# Nanobody design review: a Sulfobacillus nucleotidyltransferase

The target is a predicted nucleotidyltransferase from Sulfobacillus thermosulfidooxidans.

Target sequence: MLHPVIVQHLDALRALCEQEQISQCVIFGSATRTDFRAGISDVDIIVTFEPDQVVTAFRLSRLAQTISQIVGHSVDLHTWSEIHPKIQSIIKRNGVTIFERRAG

Starting nanobody, numbered sequentially rather than by an antibody scheme: QVKLQQSGGGLVQPGGSLRLSCAASESIRYILRMGWYRQAPGNQRELVATITRNGTIIYADSVKGRFTISRDNAKNTVYLQMNNLEPGDTAVYYCNLKQLDLDLRRYHYWGQGTQVTVSS

All structures and binding outcomes here are computed predictions, not measurements.

## Around the target's His84 and Ile87

Round 1 pairs Y30V in CDR1 with R53N in CDR2 and scores far below the starting design, which remains the baseline. The variant has no reliable pose, so only the old contacts can be read. The binder's Tyr30 rests against target His84, Lys86 and Ile87, while its Arg53 lies along Glu82, Ile83 and His84 and hydrogen-bonds to the Ser81 backbone. Shortening both side chains plausibly removes too much support around His84.

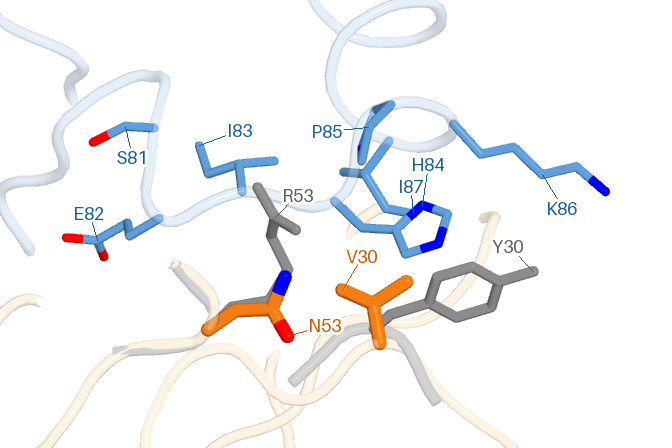
R53N and Y30V, overlaid on the earlier pose near target Ser81 to Ile87, with old side chains gray, new ones orange and target residues blue. Dashes in these pictures mark polar contacts in a single prediction; the discussion ignores those that don't recur across predictions.

Round 2 makes L100I and R106K in CDR3, a predicted gain that becomes the baseline. Ile100 keeps the leucine's contact with target Ile87 but leaves Phe28. Lys106, like the arginine, forms salt bridges with the target's Asp42, Asp44 and Asp76, so either positive side chain complements this acidic cluster. Elsewhere, binder Arg33 gains a hydrogen bond to target His78, and binder Leu102 leaves Ile87. Neither mutation can be credited alone.

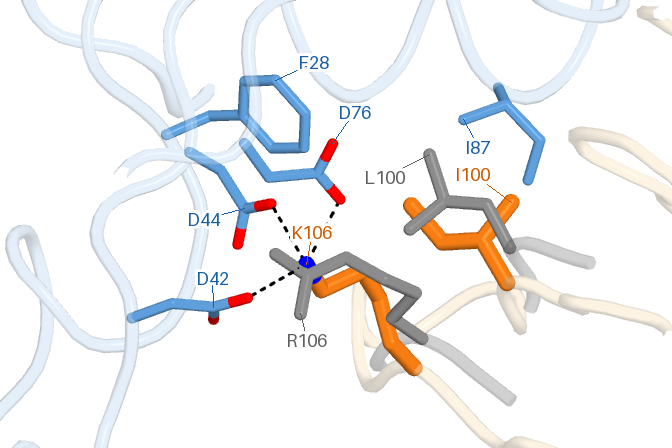
R106K and L100I with target Phe28, Asp42, Asp44, Asp76 and Ile87.

Round 3 combines R53T and I58G in CDR2 with D101L and L102Y in CDR3, for a large predicted loss. Thr53 only grazes target Glu82, giving up the arginine's backbone hydrogen bonds and its reach to Ile83 and His84. Gly58 and Tyr102 loosen the contacts with target Ala57 and Ile90 respectively, and position 101 stays marginal. Both replacements of Arg53 accompany large losses, which suggests its length matters.

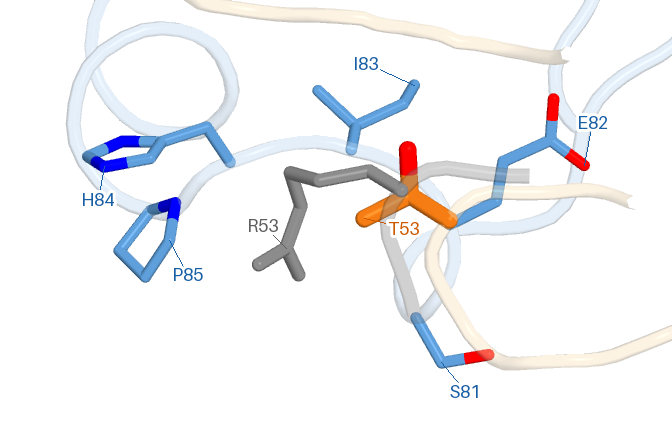
R53T beside target Ser81 to Pro85.

With Y30M and D103Y, round 4 is predicted to bind worse than the baseline. Met30 still meets target His84 and Ile87 but misses Lys86, perhaps for lack of a broad ring. In CDR3, Tyr103 loses the backbone hydrogen bond that Asp103 makes to target Arg33. The binder's own Arg33 also loses its bond to target His78.

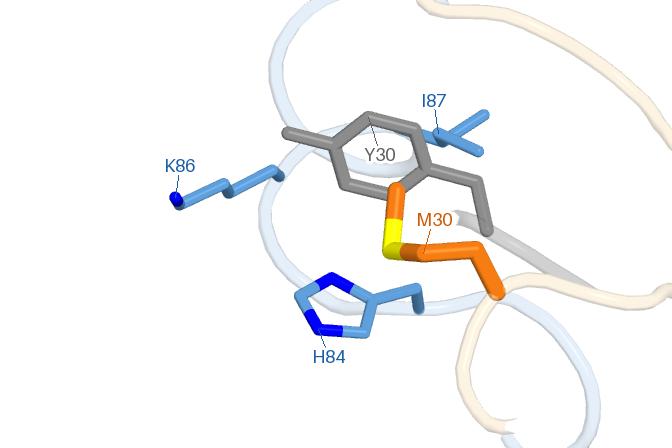
Y30M with target His84, Lys86 and Ile87.

## The Phe28 patch and the acidic cluster

Round 5 introduces D103G and L104G and scores far below the baseline. The binder's Leu104 normally sits against a nonpolar patch formed by target Phe28 and the helical residues Ile90 and Ile91. Glycine has no side chain to cover it. The backbone hydrogen bond to target Arg33 moves from position 103 to 104, suggesting that the loop shifts, and adjacent glycines may also leave it too flexible.

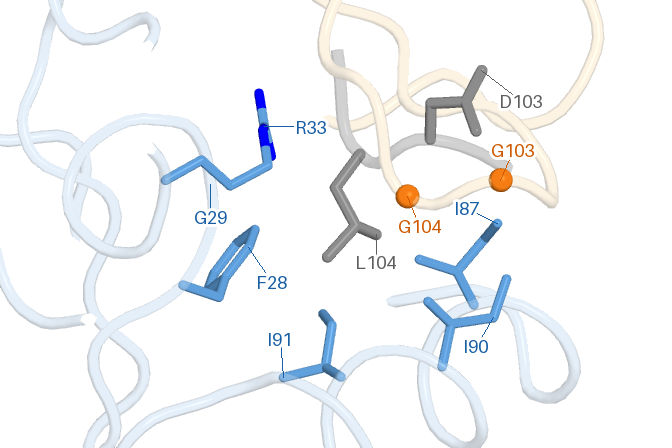
L104G and D103G near target Phe28, Arg33, Ile90 and Ile91.

L104F and K106R, in round 6, bring a large predicted loss. Phe104 keeps the leucine's partners and adds target Gly29, while Arg106 retains the salt bridges to the aspartates. The contacts do not explain the drop. A rigid ring may fit the patch poorly, but the return to arginine could also contribute.

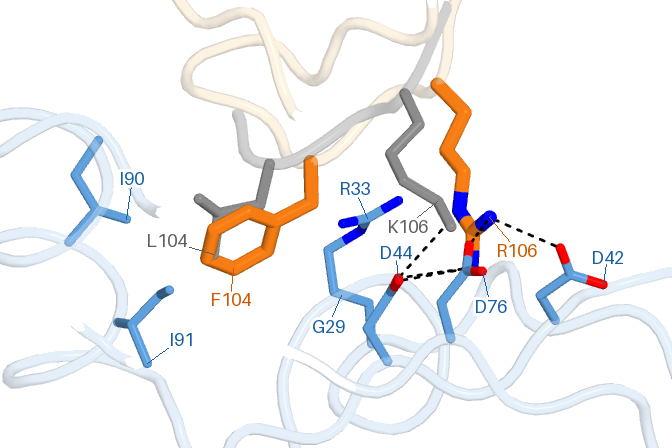
L104F and K106R near target Gly29, Ile90, Ile91, Asp42, Asp44 and Asp76.

Round 7 tries R33K in CDR1 and L102I in CDR3; it scores level with the baseline and is not kept. The binder's Lys33 holds the salt bridge to target Asp76 but gives up the arginine's links to Glu82 and His78. Ile102 meets target Ile90 as leucine does. Keeping the charge and the nonpolar contact appears sufficient here.

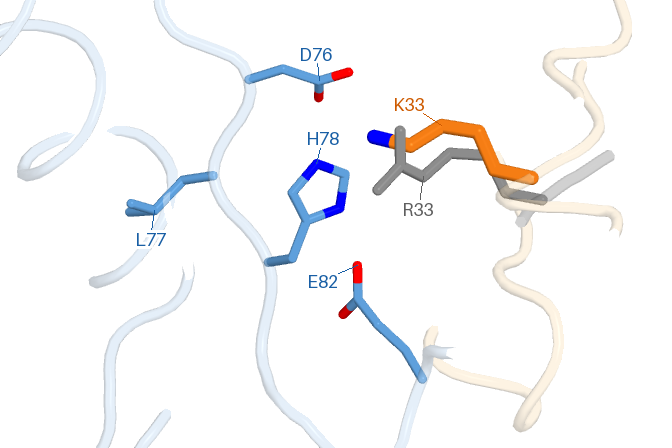
R33K with target Asp76, Leu77, His78 and Glu82.

## The Ala57 and Glu82 face

Round 8, with I58N and D103G, is predicted to bind better, and both mutations enter the baseline. Asn58 touches target Ala57 as isoleucine does, and Gly103 preserves the backbone hydrogen bond to target Arg33, which needs no side chain. These unchanged contacts leave the gain unexplained. Since D103G also appears in round 5, the loss there more likely involves removing Leu104.

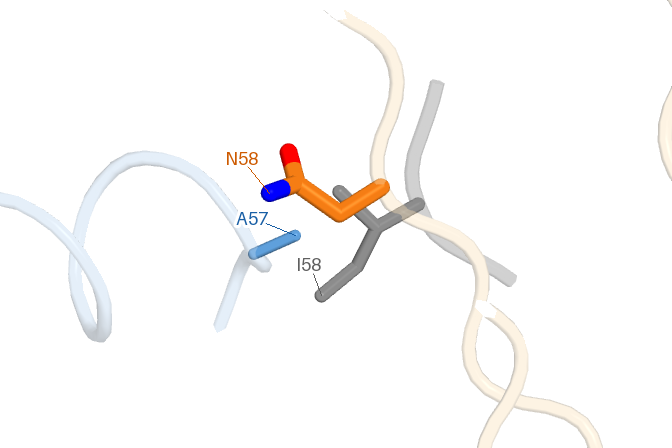
I58N beside target Ala57.

In round 9, N54F in CDR2 and D101Y in CDR3 score far below the baseline. No dependable pose emerges for the variant. In the baseline, binder Asn54 hydrogen-bonds to target Ser81 and lies against Glu82, whereas binder Asp101 only brushes Ile87. A phenyl ring cannot supply those hydrogen bonds, making position 54 the likelier cause, though Tyr101 is not cleared.

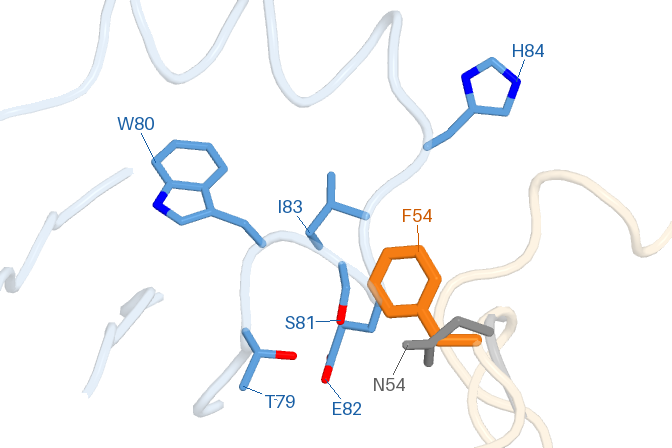
N54F overlaid on the earlier pose beside target Thr79 to His84.

Round 10 changes CDR2 with T56R and I57L, yielding no clear predicted gain or loss, and the baseline stands. Where threonine has no stable contact, Arg56 reaches target Ala57 and Leu60 and forms a salt bridge with Glu82. Leu57 remains peripheral. Binder Thr52 gains a hydrogen bond to Glu82, but binder Arg33 loses its salt bridge there, and Arg53 its backbone bonds to Ser81 and Glu82. The new contacts may simply offset the old.

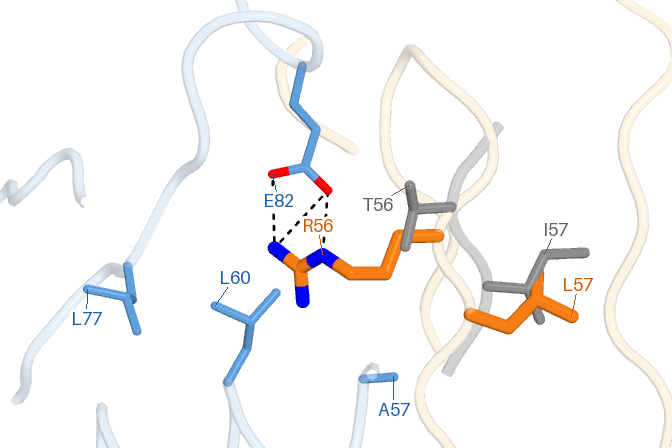
T56R and I57L with target Ala57, Leu60, Leu77 and Glu82.

For round 11, L104V and R105V in CDR3 give a large predicted loss. The shorter Val104 still touches target Phe28 and Ile90 and gains a backbone bond to target Arg33, but no longer reaches Ile91. Val105 removes an unfavorable pairing of positive charges with that arginine, yet also forfeits the salt bridge to target Asp35. The relief seems too small to cover the lost contacts.

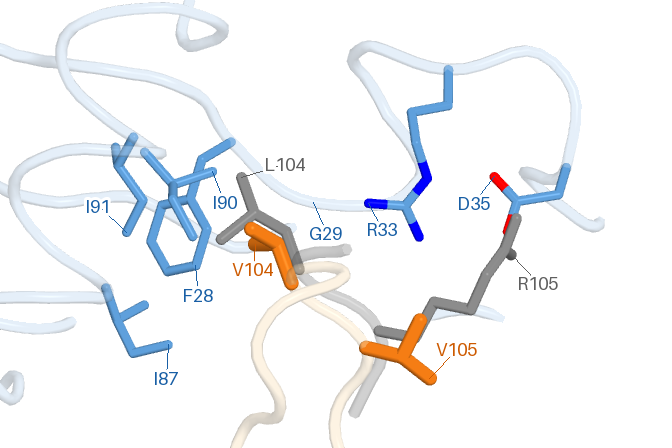
L104V and R105V near target Phe28, Arg33, Asp35, Ile90 and Ile91.

Round 12 brings together I28V, T52A, T56R and H108T, scores above the baseline and replaces it. Binder positions 28 and 108 make no lasting target contact before or after, and Ala52 keeps touching target Glu82. Arg56 makes the same contacts as in round 10, again at the expense of bonds from binder Arg33 and Arg53, but now also hydrogen-bonds to target Thr79. The smaller Ala52 may let it settle better, although no variant isolates that effect.

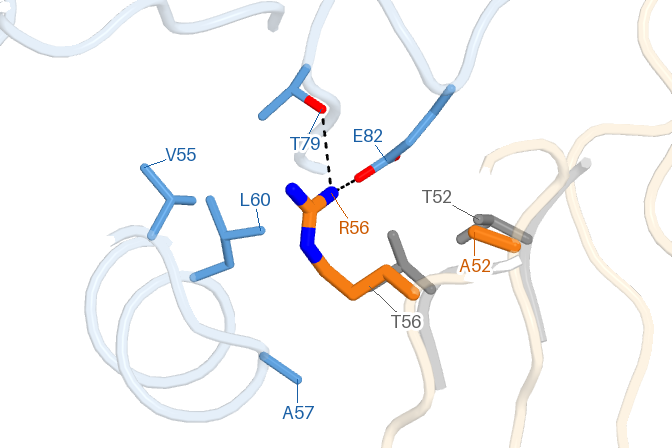
T56R and T52A with target Val55, Ala57, Leu60, Thr79 and Glu82.

## The nonpolar surface and its polar borders

Round 13 applies L32T in CDR1 and L104Y in CDR3 and is predicted to bind much worse. Thr32 weakens the leucine's contact with target His78. Tyr104 covers the nonpolar patch, extends to Asn94 and hydrogen-bonds to target Gly29 and Arg33. However, binder Leu102 leaves Ile90, and binder Arg29 approaches the similarly charged target Lys86. The ring may gain its contacts by displacing the surrounding loops.

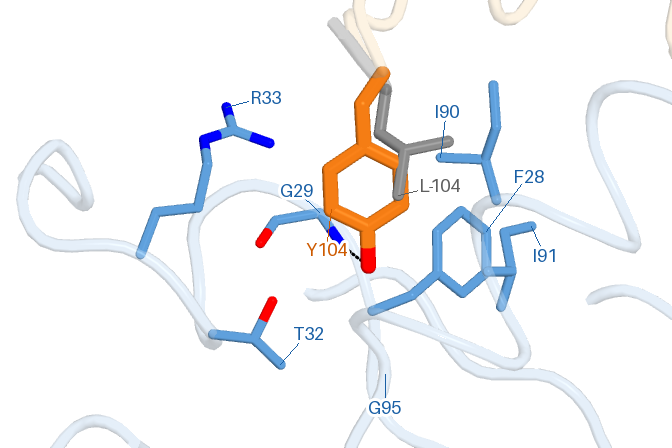
L104Y among target Phe28, Gly29, Arg33, Ile90 and Ile91.

A large predicted loss follows Y30T and K106N in round 14. Thr30, like methionine, retains target His84 and Ile87 but misses Lys86. Neutral Asn106 offers only a hydrogen bond to target Asp44 in place of salt bridges across the acidic cluster. Binder Lys98 picks up Asp76, apparently without making up the difference.

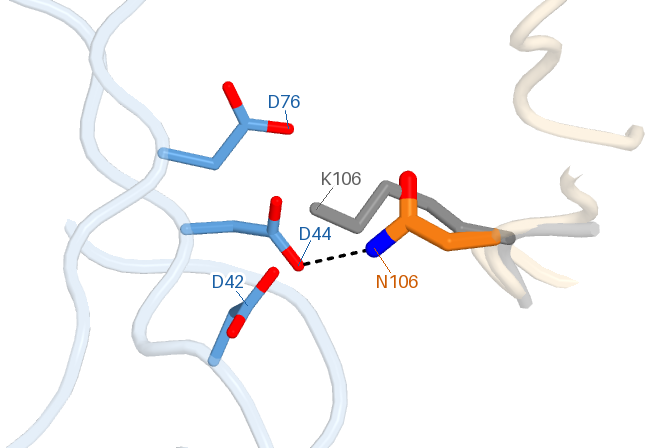
K106N facing target Asp42, Asp44 and Asp76.

Round 15, carrying N54L and G103A, scores below the baseline. Leu54 touches target Ser81 but loses the hydrogen bond, and Ala103 loses the backbone bond to target Arg33. Binder Arg53 regains its bond to Ser81, but the links from binder Arg56 to Thr79 and from Arg105 to Asp35 disappear. Modest substitutions seem able to unsettle neighboring contacts.

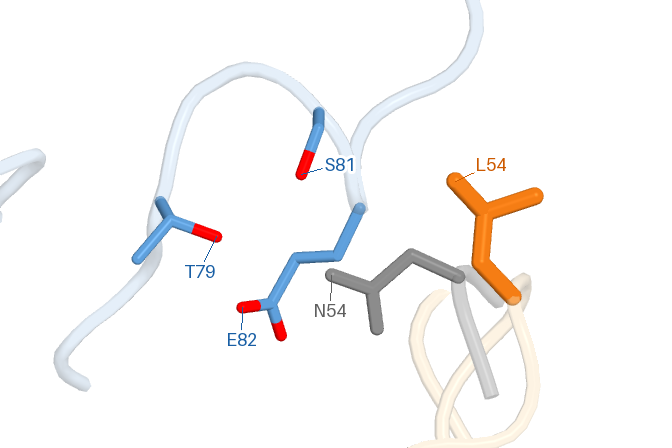
N54L with target Thr79, Ser81 and Glu82.

R33S and L104W make round 16 score far below the baseline. The binder's short, neutral Ser33 loses the salt bridge to target Asp76 that both arginine and lysine supply. Trp104 contacts target Phe28, Gly29 and Ile91 but leaves Ile90. Lost charge and a poorly fitting ring could each contribute.

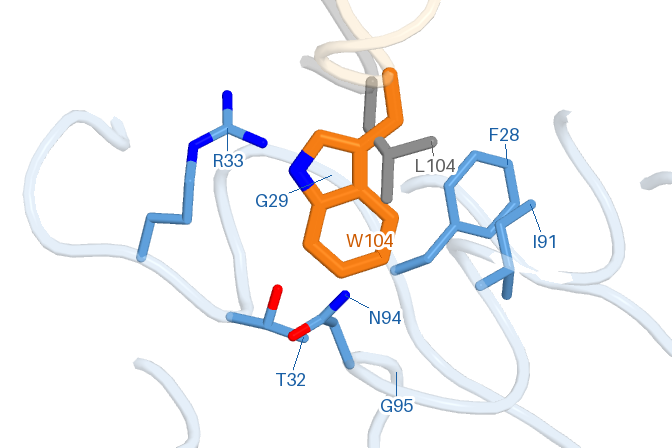
L104W among target Phe28, Gly29, Thr32, Arg33 and Ile91.

## What the target asks of a binder

The best design is that of round 12, carrying I28V, T52A, T56R, I58N, L100I, D103G, R106K and H108T. It is predicted to bind far better than the start, with a confidently modelled interface.

Final sequence: QVKLQQSGGGLVQPGGSLRLSCAASESVRYILRMGWYRQAPGNQRELVATIARNGRINYADSVKGRFTISRDNAKNTVYLQMNNLEPGDTAVYYCNLKQIDLGLRKYTYWGQGTQVTVSS

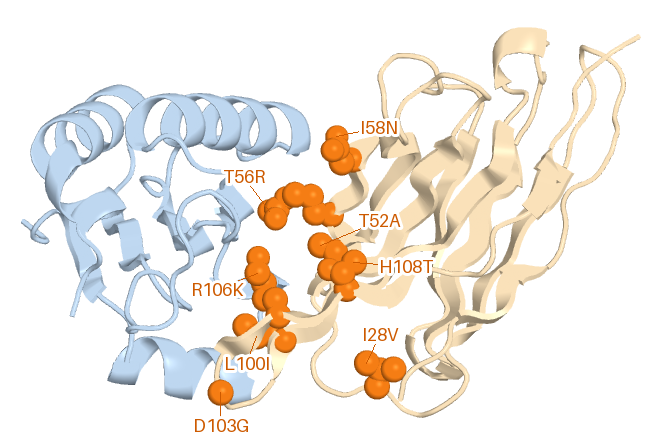
The final complex, with the target pale blue, the binder pale orange and side chains that differ from the start as orange spheres.

Every round changes several positions, so the preference at any one is an inference. The predictions favor medium-sized aliphatic side chains in CDR3: Leu104 against target Phe28, Ile90 and Ile91, Ile100 against Ile87, and leucine or isoleucine at 102 against Ile90. Every replacement of Leu104, smaller or aromatic, accompanies a large predicted loss, even when it adds contacts.

They also favor positive charge facing the target's acidic residues: Lys106 at Asp42, Asp44 and Asp76, arginine or lysine at binder position 33 for Asp76, and Arg105 at Asp35. Arg56 at Glu82 belongs to a gain only alongside Ala52 and the other round 12 mutations.

Around target His78 to Ile87, the predictions prefer the binder's broad Tyr30, nonpolar Leu32, long Arg53 and hydrogen-bonding Asn54. At binder position 103, glycine and aspartate can hold the backbone bond to target Arg33, while alanine and tyrosine lose it. The changes to avoid are resizing Leu104, neutralizing the positive residues, shortening Tyr30 or Arg53, and making position 54 nonpolar.